The surface covered by the binder was an acidic patch of loops and helices on a DUF4259 domain-containing protein from Actinomycetes, with tyrosine rings set among its carboxylates. The binder was a 71-residue minibinder. All structures and binding outcomes described here were predicted by computer, and none was measured.

Target sequence: MGTWDFGPFDNDTAADWSGELNDAEPGRRVELIREALTAAANEDEYLDSDYACEAIAAAAVVASQLPGGPAITTSYGPDFLVQGGTIDLPDDLPELALQALARVAGEDSEWRDLWEDSFGKALRALEPIRAALEEAL

Starting binder: SALTPDQRAVVERNRERLLTMDKEQRKALAASELKKYRQAGDWDMYEAVRLFFRQEFPKIKARREAREAAQ

Structure prediction before any mutation:
């Protein structure tokens, strides 16, 4: 697994998704975010870690646009956001992102299973994102 | 790319197992098969099996939904 730390962009899948978001036409970015969140939130079978990592990255993007949300400063995040840009997101995305994060951290999730004993640390790394999203409800 | 003979055997065995499983059984199978290869450190097999389940679960879901719509 191409993962080097606990942050939302600290894996190859999230970094690749960030590049895809950055390279997309601006009018397509909201749909890419929604698609990533929906793929995880709606998975009622075994959730693949690539979909989970994309959903976590998308949730981090949503949170970064909220008051008090963690800024995206890692070079593995979408360049336009790392450079201080913004994106106007629909008001329903914070709730969808929370649903996606709950699904990723729940049972039948490859992302959860891969962490094994480190799951607690991985979950704590998501807490600033989750808290910002919750506050926006 | 192309599966090795051993990878193909594992994939085909799991394809047969899935034919008779319900949702809870499929989720348990995926988790247990991936855990087996992860714990063995066999990352090539792990990836082959992971991609197999990623491709097959949507097909199974689509066939189930089509059957239910025809009731």

At the outset, the binder's second and third helices gathered Ala30, Ala31, Leu34 and Phe57 around the target's loop residue Tyr46. Lysines and arginines on the same helices formed salt bridges with the target's Asp44, Glu45, Asp48, Asp50, Asp108 and Glu116. Each mutant was made from the best design so far and compared with it.

Arginine in place of Lys27, on the second helix, was predicted to be harmless. Like lysine, it lay against target Glu45 and Asp108 and formed a salt bridge with the latter. Either cation apparently served, and lysine was retained.

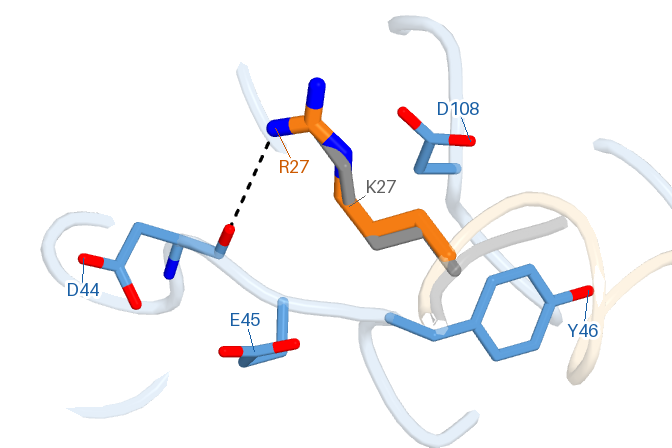
Arginine in place of Lys27, with the old side chain gray, the new one orange, and target Asp44, Glu45, Tyr46 and Asp108 blue. Dashes in these pictures mark polar contacts in a single prediction; only those that persist from model to model count as bonds in the text.

Leucine in place of Arg26, together with alanine in place of Phe57, was predicted to be very harmful. Arg26, on the second helix, had paired with target Glu45, while Phe57, on the third, had rested against Glu45 and Tyr46. The mutant could not be placed reliably on the target. Loss of the charge, the ring or both may have been responsible.

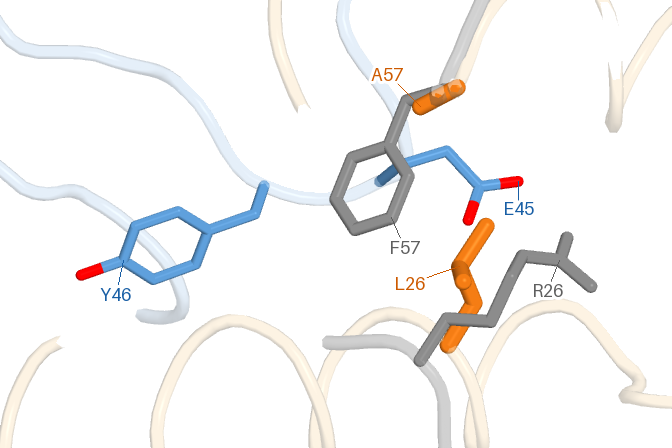
Leucine in place of Arg26 and alanine in place of Phe57, with target Glu45 and Tyr46.

With tryptophan in place of Ala31, the predicted effect was severely harmful. The alanine's methyl group had touched target Tyr46 from the second helix, and no dependable binding arrangement emerged after the replacement. There was probably too little room for an indole ring.

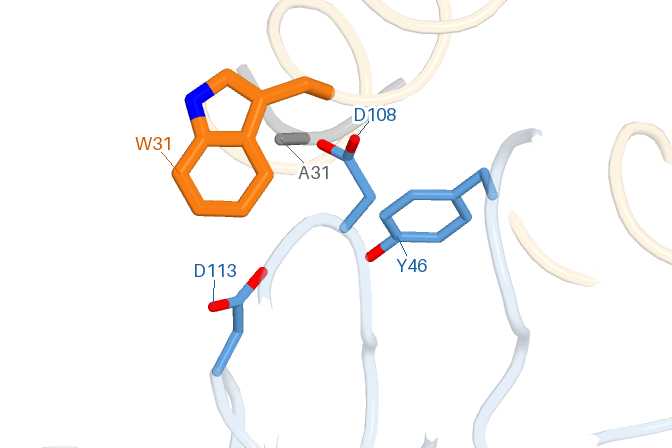
Tryptophan in place of Ala31, with target Tyr46, Asp108 and Asp113.

Phenylalanine in place of Ala31 and leucine in place of Phe57 were jointly predicted to be very harmful. Both original residues had contacted target Tyr46, and the mutant's position on the target was uncertain. Crowding at position 31 was plausible, but could not be separated from the loss of the ring at 57.

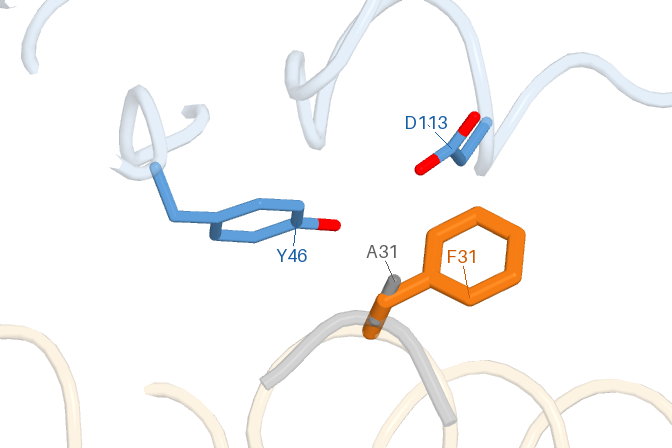
Phenylalanine in place of Ala31, with target Tyr46 and Asp113.

On the first helix, alanine in place of Leu19 was predicted to be neutral. Neither residue made lasting contact with the target, which may explain the tolerance. Leucine stayed.

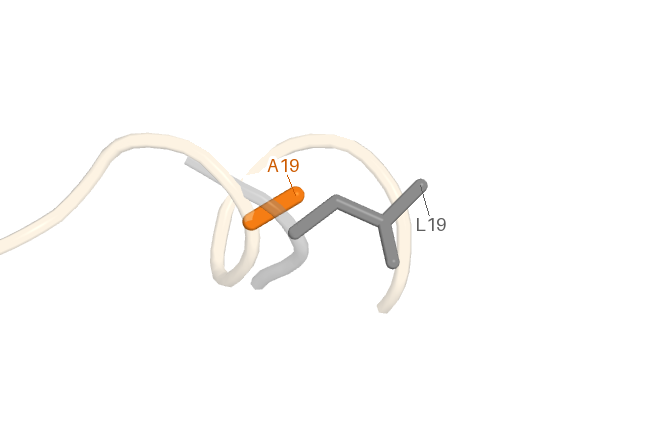
Alanine in place of Leu19, with no target residue near enough to be drawn.

Alanine in place of Pro58, on the third helix, was predicted to be very helpful. Neither residue touched the target consistently, although binder Arg50 gained a salt bridge with target Glu110. Proline lacks the amide hydrogen needed for regular helical hydrogen bonding, so alanine may have steadied the helix that presents Arg50, Arg54 and Phe57. This mutant became the best design so far.

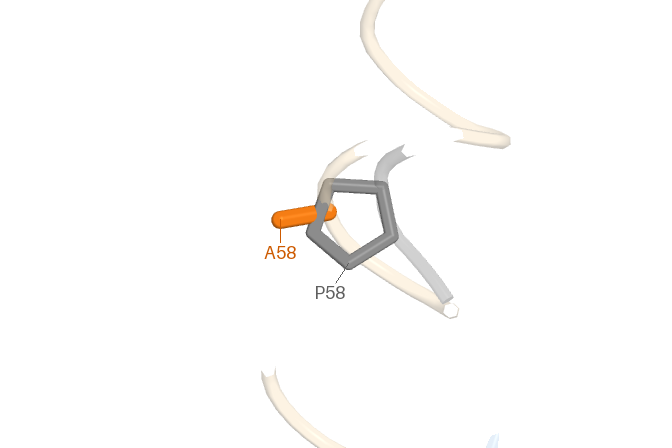
Alanine in place of Pro58, with no target residue near enough to be drawn.

Glutamine in place of Lys23, on the second helix, was predicted to be helpful. Lysine had leaned on target Asp44 and formed a salt bridge with it, whereas glutamine hydrogen-bonded to the Asp44 backbone and to Glu45. A shorter, neutral amide perhaps fitted this loop better. Although the bridge between binder Arg50 and target Glu110 disappeared, Gln23 was carried forward with Ala58.

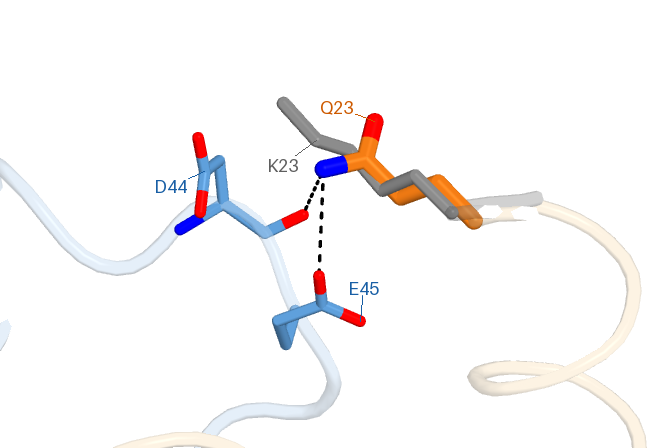
Glutamine in place of Lys23, with target Asp44 and Glu45.

For methionine in place of Lys27, the predicted effect was strongly harmful. The binder sat differently, with methionine against target Leu137 instead of Glu45 and Asp108. Methionine has roughly the reach of lysine but no charge, suggesting that the salt bridge to Asp108 helped to orient the binder.

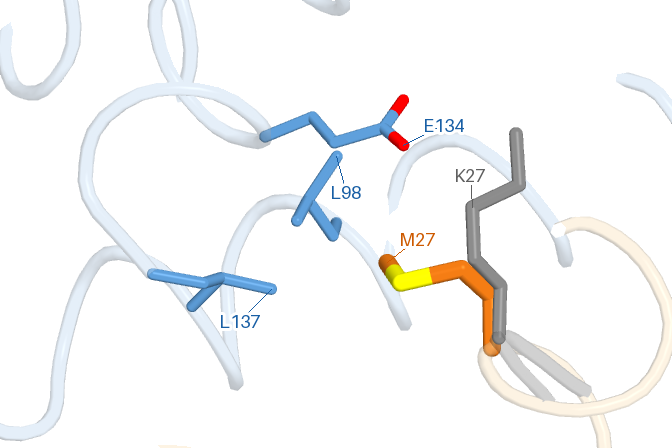
Methionine in place of Lys27, with the old binder overlaid on the new arrangement, beside target Leu98, Glu134 and Leu137.

Valine in place of Ala31 was predicted to be very harmful. It still touched target Tyr46, and binder Arg50 regained its bridge to target Glu110, so the contacts alone did not explain the decline. Even modest extra bulk may have been excessive here, and β-branched valine also suits a helix less well than alanine.

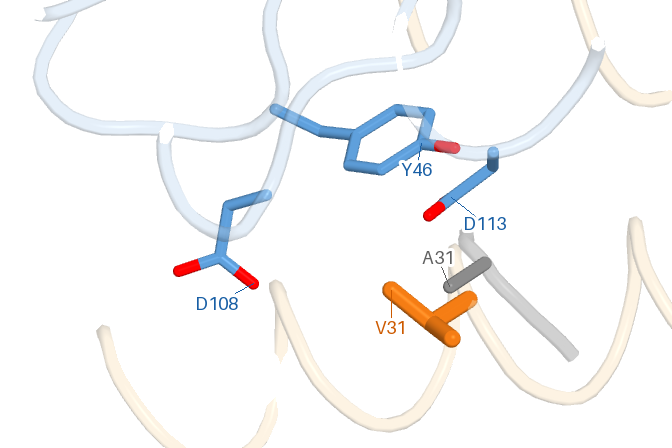
Valine in place of Ala31, with target Tyr46, Asp108 and Asp113.

Arginine in place of Lys27, now alongside Gln23 and Ala58, was predicted to be harmless. Contacts with target Glu45 and Asp108 persisted. Elsewhere, binder Arg50 paired with target Glu110 and binder Glu24 no longer lay near the like-charged Asp108, but Gln23 lost its hydrogen bond to the target's Asp44 backbone. With no net gain, lysine was kept.

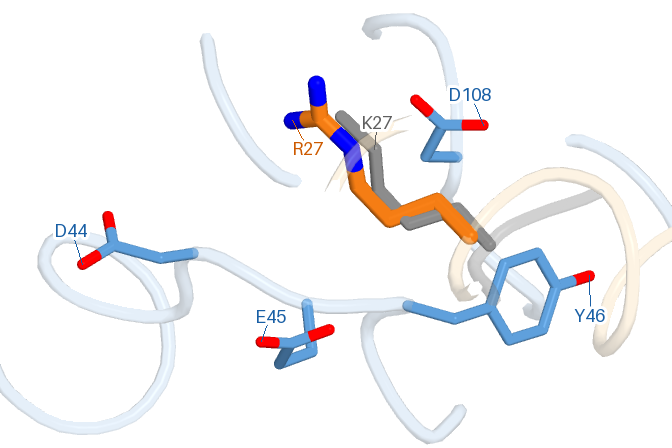
Arginine in place of Lys27, with target Asp44, Glu45, Tyr46 and Asp108.

Tyrosine in place of Phe57 was predicted to be harmful. The ring still lay against target Glu45 and Tyr46, but binder Arg54 lost its close packing with target Asp48. The added hydroxyl may have been awkward to accommodate and disturbed the neighbouring fit.

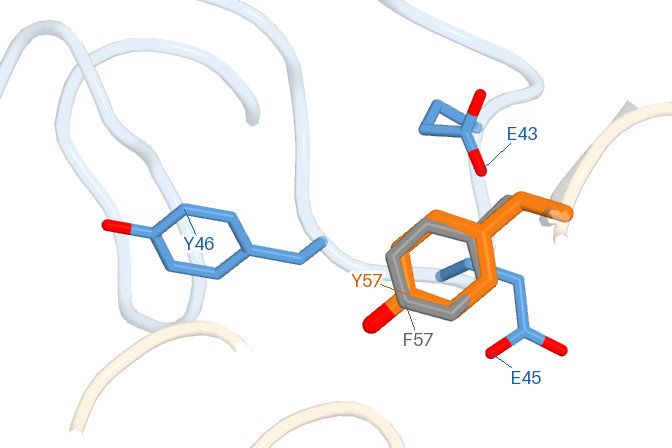
Tyrosine in place of Phe57, with target Glu43, Glu45 and Tyr46.

Glutamates in place of both Gln55 and Arg64, on the third helix, were predicted to be helpful. Position 55 had no persistent target contact before or after. Arg64 had by then paired with target Asp44, whereas Glu64 lay near the like-charged target Glu45. Binder Lys61 gained a salt bridge with Asp44, and binder Gln23 lost its hydrogen bond to that residue's backbone. These mixed changes offered no clear explanation, and neither replacement could be credited alone. Both entered the best design so far.

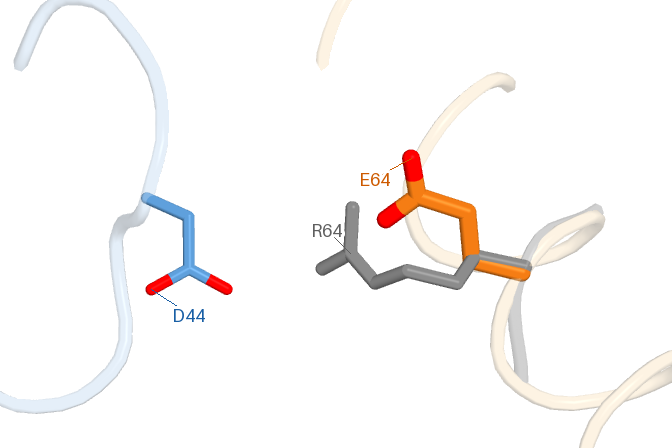
Glutamate in place of Arg64, with target Asp44.

With glycine in place of Arg26, the predicted effect was very harmful. The side chain that had paired with target Glu45 was gone, and no reliable complex was obtained. The lost salt bridge was a likely cause, although glycine may also have loosened the second helix.

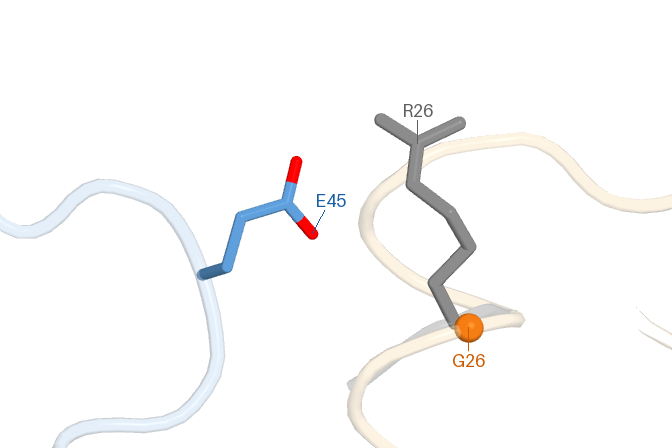
Glycine in place of Arg26, with the mutant overlaid on the earlier design's position beside target Glu45.

Arginine in place of Lys61, on the third helix, was predicted to be harmless. Lysine had paired with target Asp44 and hydrogen-bonded to the Asn42 backbone, whereas arginine paired with target Glu43. One salt bridge to this acidic loop apparently stood in for another, and lysine remained.

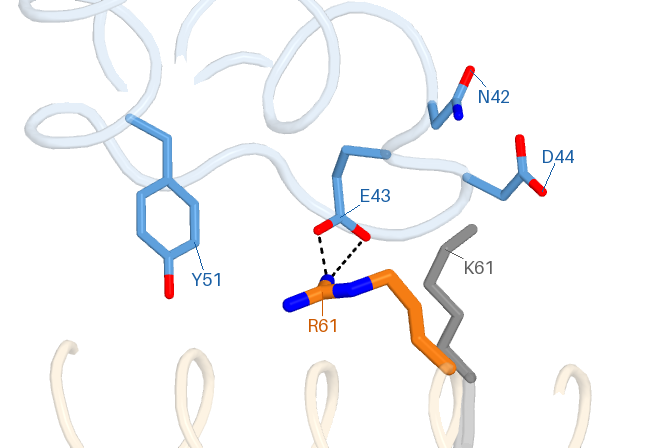
Arginine in place of Lys61, with target Asn42, Glu43, Asp44 and Tyr51.

Lysine in place of Arg50, combined with leucine in place of Lys61, was predicted to be severely harmful. On the third helix, Arg50 had bridged target Asp48 and Asp50 and touched Glu110, while Lys61 had engaged target Asn42 and Asp44. The mutant found no convincing placement. It may have missed arginine's broad guanidinium group, the charge at 61, or both.

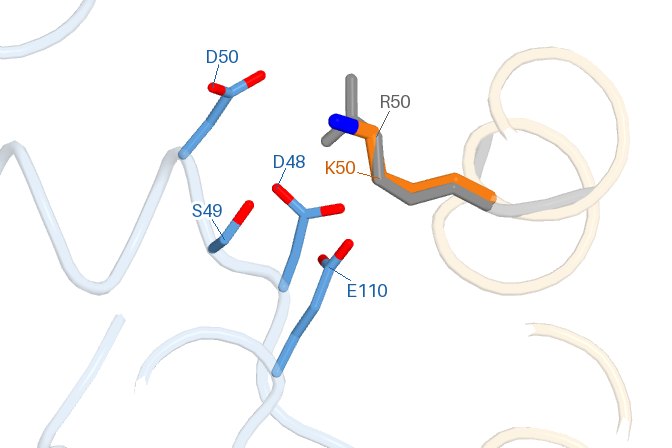
Lysine in place of Arg50, with the mutant overlaid on the earlier design's position beside target Asp48, Ser49, Asp50 and Glu110.

Tyrosine in place of Lys61 was predicted to be very harmful. The links to target Asn42 and Asp44 disappeared, the ring made no lasting target contact, and the binder shifted. Since arginine had been tolerated, this position probably needed a positive charge.

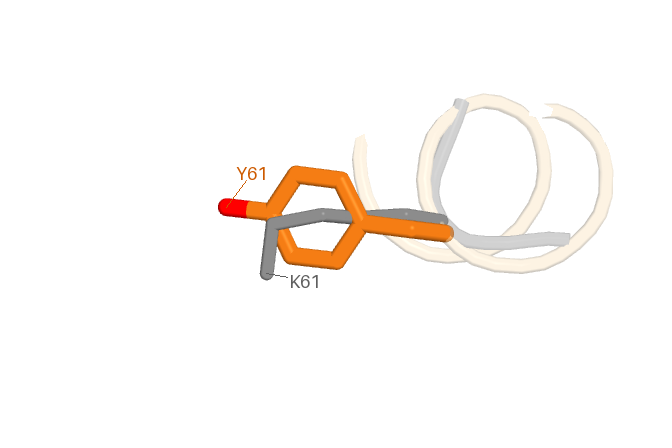
Tyrosine in place of Lys61, with the old binder overlaid on the new arrangement and no target residue near enough to be drawn.

The best design overall carried glutamine in place of Lys23, alanine in place of Pro58, and glutamates in place of Gln55 and Arg64. It was predicted to bind far better than the starting binder, and its interface was modelled with confidence.

Final binder: SALTPDQRAVVERNRERLLTMDQEQRKALAASELKKYRQAGDWDMYEAVRLFFREEFAKIKAREEAREAAQ

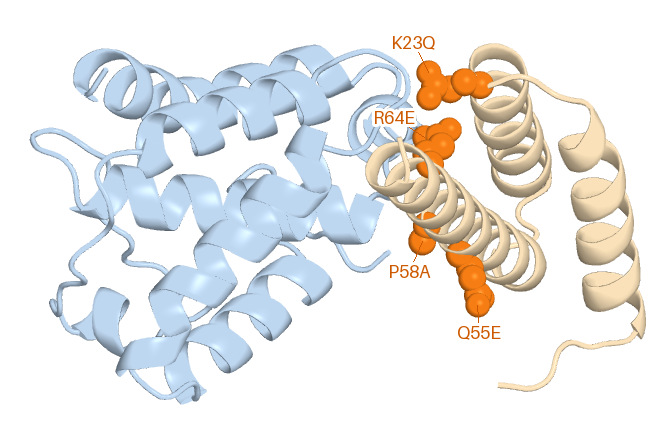
The whole final complex, with the target pale blue, the binder pale orange, and the side chains that differ from the start as orange spheres.

Taken together, the predictions favoured a close nonpolar fit around target Tyr46, surrounded by cations facing the target's carboxylates. Binder Ala30, Ala31, Leu34 and Phe57 supplied that fit, with small alanine preferred at 31 and phenylalanine preferred over tyrosine at 57. Arginine was favoured at 26, and either lysine or arginine at 27 and 61. Binder Arg38, Arg50 and Arg54 supplied further salt bridges, though none was replaced on its own. Positive charge was not needed everywhere, since glutamine did better at 23 and glutamate was accepted at 64 alongside Glu55. The predictions argued against extra bulk at 31, uncharged residues at 26, 27 or 61, and proline at 58 within the third helix.